# Shaping a minibinder against a Vibrio PilZ domain protein

The target was a PilZ domain-containing protein from Vibrio. Its binding site combined a helix bearing hydrophobic and positively charged side chains with neighbouring strands and loops.

Target sequence: MKNHTEQRQYFRLRYNIKEVMPTLRVQSREFNISEISEKGIRVIVRDSSLFRIDDSLTGEVLLNSLETNIPVTGKVLRKIGNEVIFLLSDGLSFKQMIAEQRYMRKNHPKVFPKNSQLVSEEE

The starting minibinder, 75 residues long: MKVEITLDGKGLSVSVDGIPAEELSEETLEELKERNPNLYYVIREYLKEKEEIEKNEELQELYADALEQAVEEGQ

Every structure and binding outcome here was computed, not measured. Each mutant was built on the working design, the best so far, and its substitutions were carried forward only if it scored above that design.

## Helices 2 and 3 against the target helix

The first mutant combined E45P and E52A in binder helix 2. E45 had rested on target F94, near the like-charged target E38, and E52 had formed a salt bridge with target K95. Predicted binding was greatly reduced, and no reliable complex emerged. Proline probably disrupted the helix, though losing the bridge may also have mattered.

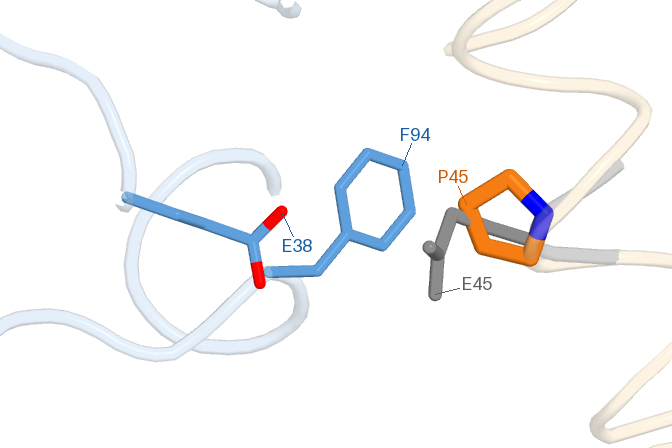
E45P overlaid on the earlier pose near target E38 and F94, with the old side chain gray, the new one orange and target residues blue. Each close-up shows one of several predicted models, with close polar atoms joined by dashes; the text counts only contacts that most of the models share.

L62R and Y63F changed helix 3, where L62 had touched target I98, A99 and R102, and Y63 had touched target F94 and I98. This mutant scored far below the working design and could not be placed with confidence. Arginine likely suited neither the hydrophobic patch nor the positive charge beside it.

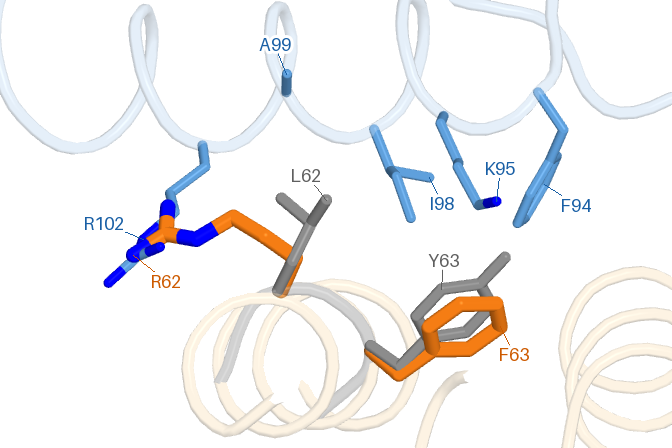
L62R and Y63F overlaid on the earlier pose, with target F94, K95, I98, A99 and R102.

Next came E30R and Q69N. E30, in helix 1, had no consistent partner, while Q69 had hydrogen-bonded to target R105. Predicted binding improved, and both substitutions were kept. R30 also lacked a steady contact, whereas N69 lay against target Q101 and R105. The shorter amide may have fitted better, but neither change was tested alone.

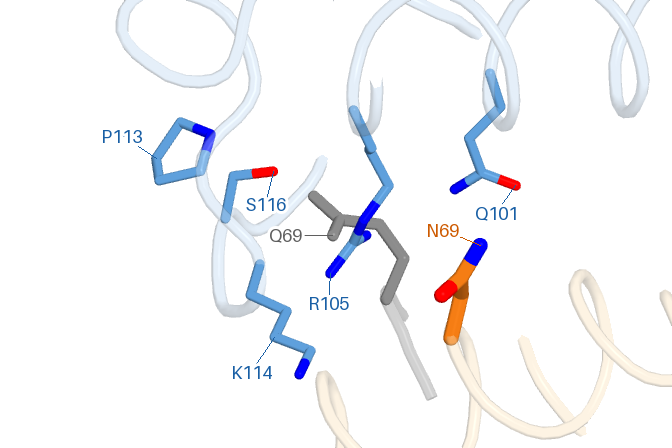
Q69N with target Q101, R105 and K114.

## The strand edge and the length of helix 3

Y41F removed the hydroxyl from a helix 2 residue that had hydrogen-bonded to target E38 and touched target Y10, F11 and F94. Alongside it, E72N replaced a glutamate that had grazed target R105, K114 and N115. The pair was predicted to be neutral and was not kept. F41 met target Q9, Y10 and F11, N72 had no regular partner, and binder N38 reached target F11, perhaps offsetting the lost bond.

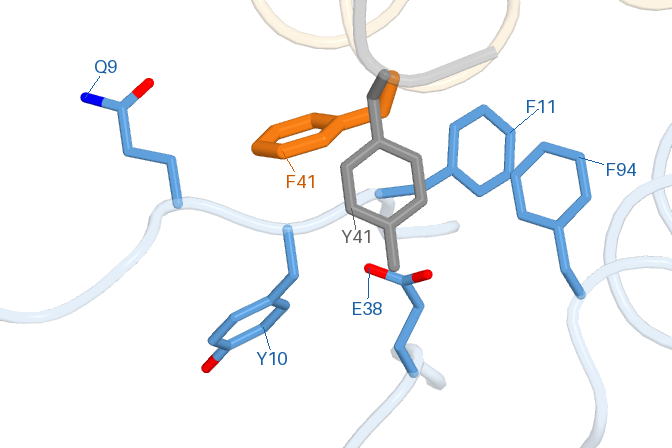
Y41F among target Q9, Y10, F11, E38 and F94.

E61P and E72P replaced E61, salt-bridged to target R102, and the lightly engaged E72. The mutant was predicted to bind far worse, with no dependable placement. Proline lacks the backbone hydrogen that helical bonding needs, so helix 3 probably suffered.

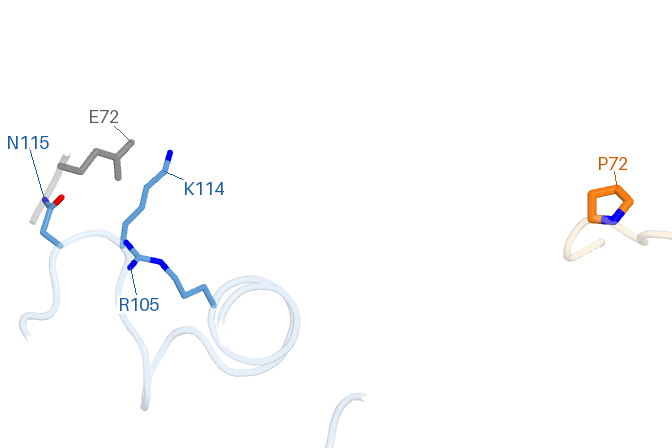
E72P overlaid on the earlier pose beside target R105, K114 and N115.

L59V and E72V altered peripheral helix 3 positions: L59 had only brushed target K95, much as E72 brushed target N115. Predicted binding was reduced. V59 lost steady contact and V72 skimmed target N115. Binder N38 gained target L118, but binder E49 lost its bridge to target K95. Valine's modest helix propensity may have contributed.

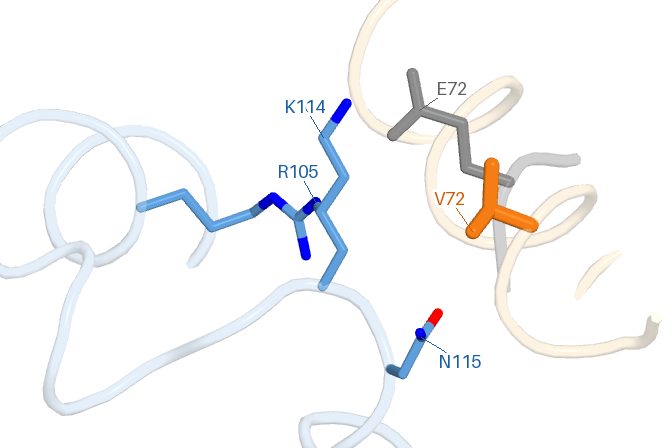
E72V with target R105, K114 and N115.

Y41W and D65Y enlarged Y41, the hydrogen-bond partner of target E38, and D65, which had bridged to target R102. The result scored far below the working design. The binder shifted, with W41 against target R8 and Q9, and Y65 touching target R102 and hydrogen-bonding to R105. Binder E61 lost its bridge and binder Y63 left target I98, suggesting that the added bulk displaced useful contacts.

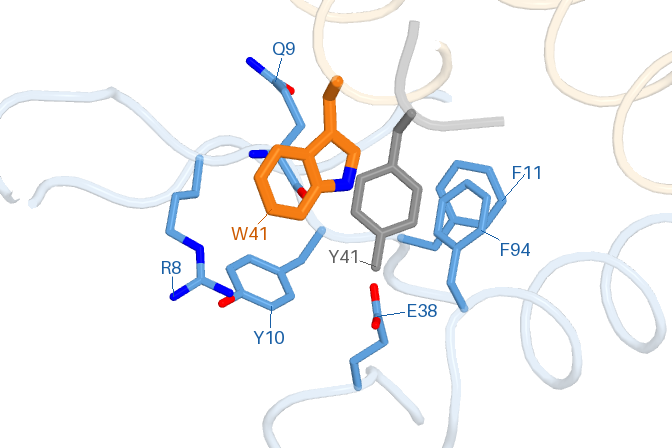
Y41W with target R8, Q9, F11, E38 and F94.

K33W and Y63Q followed. K33, in helix 1, had grazed target Q9, while Y63 had nestled against target F94, K95 and I98. The pair was predicted to be strongly deleterious, and no convincing complex formed. Losing the central aromatic ring was a plausible cause, though it was not isolated.

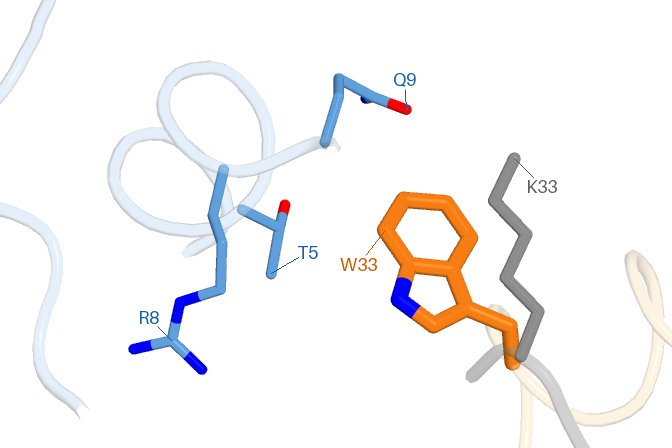
K33W overlaid on the earlier pose near target T5, R8 and Q9.

N69Y and E72W put large rings where N69 had met target Q101 and R105 and E72 had skimmed the site's edge. This mutant was predicted to bind worse. In a shifted pose, Y69 touched target F11, L13, Q101 and F112 and hydrogen-bonded to the target R14 backbone, while W72 brushed target V111. Those gains apparently did not repay separating binder Y41 from target E38 and F94, and binder E73 from target R105.

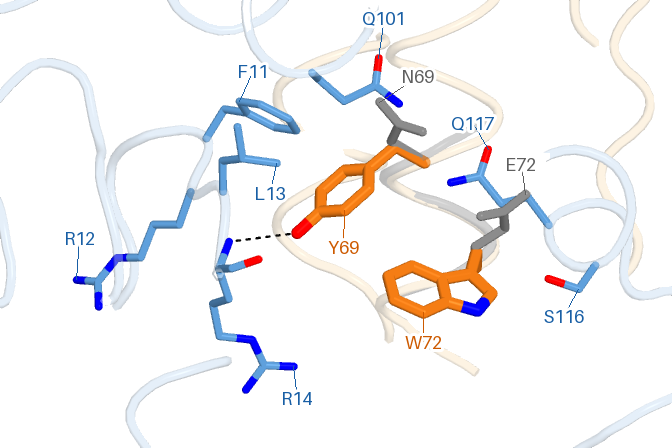
N69Y and E72W near target F11, L13, R14 and Q101, with the old binder overlaid on the new pose.

K33E and D65K reversed the charges of K33, near target Q9, and D65, paired with target R102. Predicted binding fell sharply, leaving no trustworthy pose. Repulsion between the new lysine and that arginine was a likely contributor.

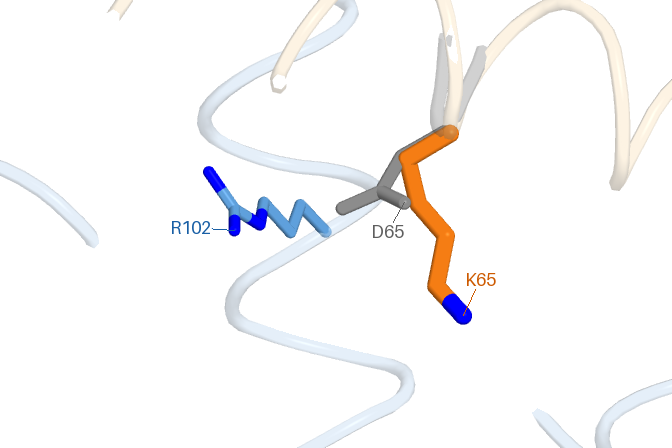
D65K overlaid on the earlier pose beside target R102.

## Helix 2 and the target's phenylalanines

K33Q and V42F changed the lysine that had grazed target Q9 and a valine that had touched target F94. The mutant scored above the working design and replaced it. Q33 made no lasting contact, while F42 spanned target F11 and F94. Binder Y41 gave up target F11, and binder E73 gained target L118. The larger ring probably filled space between the phenylalanines, although K33Q may also have helped.

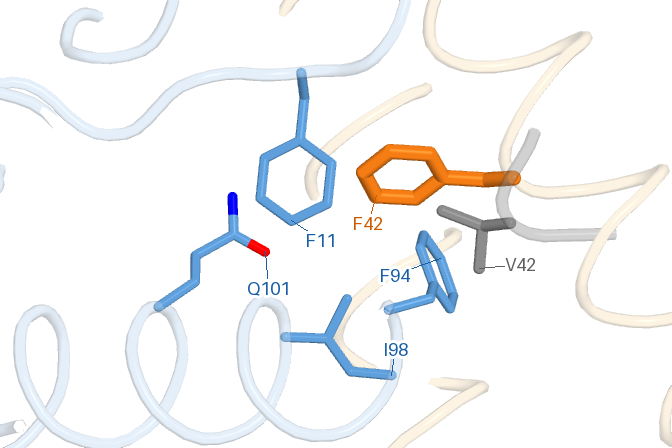
V42F with target F11, F94, I98 and Q101.

N38L and Y41H came next. Binder N38 had only skimmed target Q9 and L118, and Y41 had contacted target E38 and F94. The pair was predicted to be beneficial and was carried forward. L38 settled against target F11 and L118, H41 kept the hydrogen bond to target E38 and touched L118, and binder F42 reached target I98. Leucine plausibly extended the hydrophobic surface while the smaller ring left room for it.

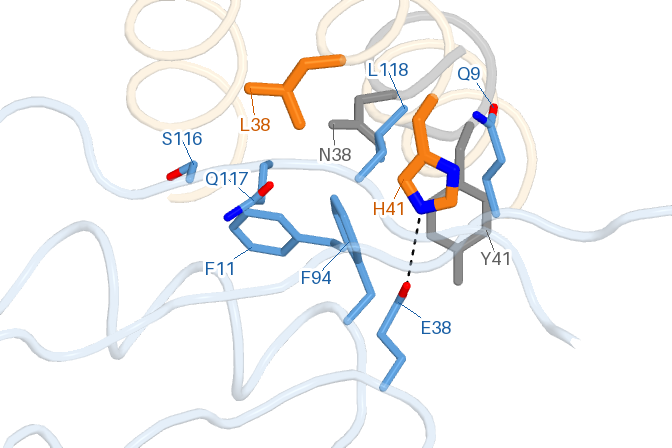
N38L and Y41H with target F11, E38, F94 and L118.

## The charged border and the hydrophobic centre

E45Q and E49F neutralized E45, which had lain on target F94, and E49, which had bridged to target K95. Predicted binding was greatly reduced, and the binder found no reliable position. Losing the bridge may have outweighed any relief from repulsion near target E38.

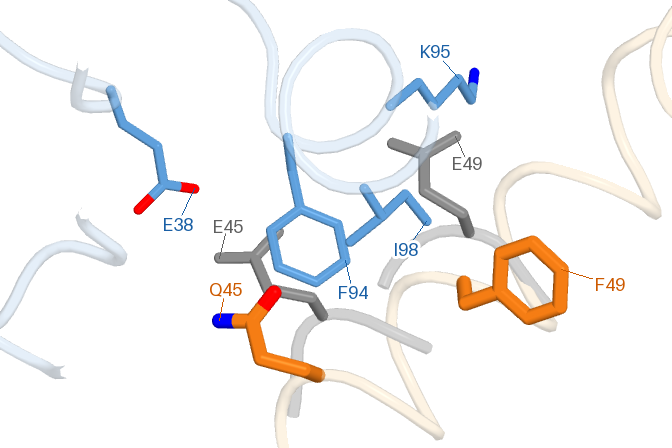
E45Q and E49F overlaid on the earlier pose, with target E38, F94, K95 and I98.

H41R and E45K introduced positive charges near target E38, which H41 had hydrogen-bonded to and E45 had sat beside. The mutant was predicted to bind far worse. R41 bridged to target E38 and bonded to the target Q9 backbone, and K45 still touched target F94, but binder E49 lost target K95. Extra positive charge may have suited this largely basic site poorly.

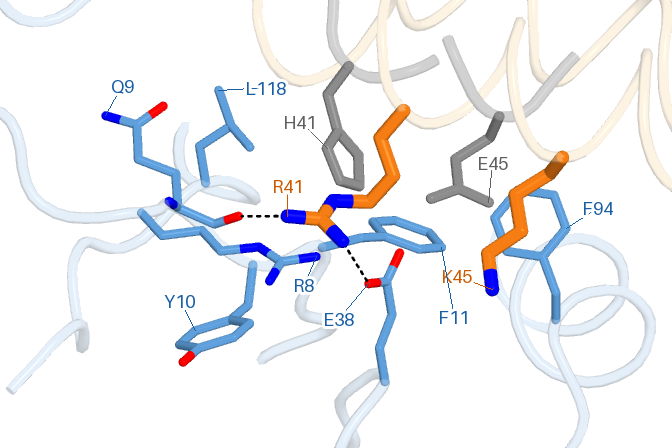
H41R and E45K with target Q9, E38, F94 and L118.

D65L and E72L replaced acids that by then bridged to target R102 and R105, respectively. The pair scored far below the working design. The binder moved, leaving L65 grazing target R105 and K114, and L72 without a consistent partner. Binder E58 took over target R102 from E61, while binder L38 and L62 lost contacts. The acids had probably helped hold helix 3 in register.

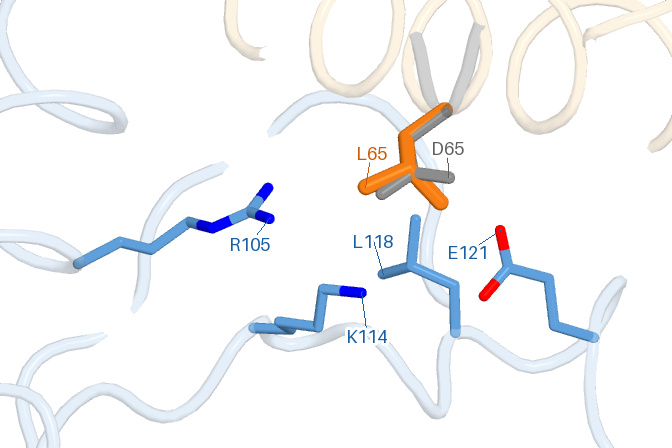
D65L near target R105, K114, L118 and E121, with the old binder overlaid on the new pose.

E49Q and A66M changed a salt-bridge partner of target K95 and an alanine resting on target I98. Together they were predicted to be strongly deleterious. Q49 disengaged, and M66 touched target F94 and I98, while binder F42 lost target I98 and binder Y63 lost target K95. Crowding, the missing charge or both could have been responsible.

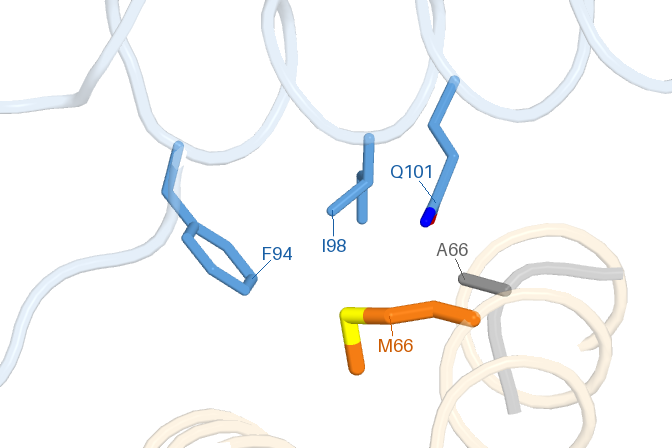
A66M with target F94, I98 and Q101.

L38M and Y63W replaced L38, against target F11 and L118, and Y63, against target F94, K95 and I98. Predicted binding was reduced. M38 retained only target F11, and W63 only target F94 and I98. Binder E49 and D65 lost their salt bridges, perhaps because the larger ring disturbed its neighbours.

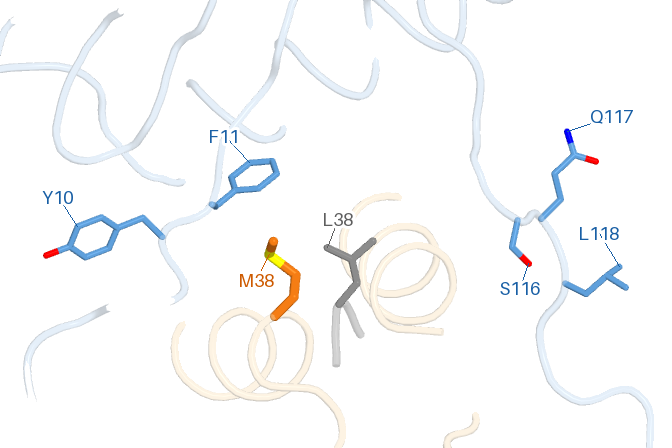
L38M with target Y10, F11 and L118.

E45Y and L59F placed rings where E45 had touched target F94 and L59 had touched target K95. This mutant was predicted to bind far worse. Y45 kept target F94, F59 added target I98, and binder E58 and L62 gained target K95. However, binder L38, F42 and E49 lost their packing against target L118, I98 and K95, respectively. The contacts alone did not explain so large a drop.

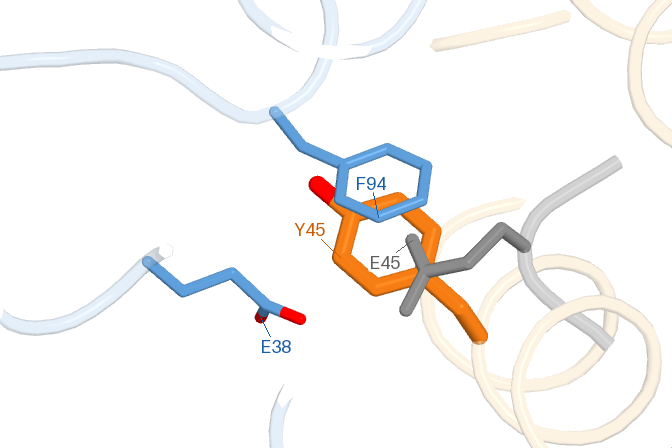
E45Y with target E38 and F94.

## What this target wants from a binder

The best design carried E30R, K33Q, N38L, Y41H, V42F and Q69N. It was predicted to bind far better than the start, with a confidently modelled interface.

Final sequence: MKVEITLDGKGLSVSVDGIPAEELSEETLRELQERNPLLYHFIREYLKEKEEIEKNEELQELYADALENAVEEGQ

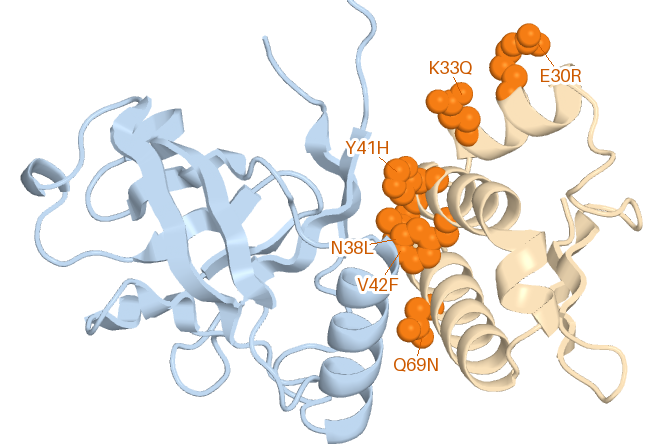
The final complex, with the target pale blue, the binder pale orange and side chains that differ from the start as orange spheres.

The predictions favored a hydrophobic centre, with binder F42, L62, Y63 and a small A66 covering the patch around target F94 and I98, and binder L38 extending it to target F11 and L118. At binder position 41, they favored a compact hydrogen-bonding ring facing target E38, and at 69 a short amide beside target R105.

Around that centre, they favored acids opposite the target's bases: binder E49 and E52 for target K95, E61 and D65 for target R102, and E72 and E73 for target R105. Binder E45 also stayed despite its like-charged neighbour, since every mutant replacing it scored far lower.

Because substitutions came in pairs, these individual preferences remained inferences. The predictions argued against helix prolines, positive charges facing the basic site, stripping its acidic partners, and extra bulk at binder positions 41, 63, 66 and 69. New contacts often failed to compensate when established packing or salt bridges were lost.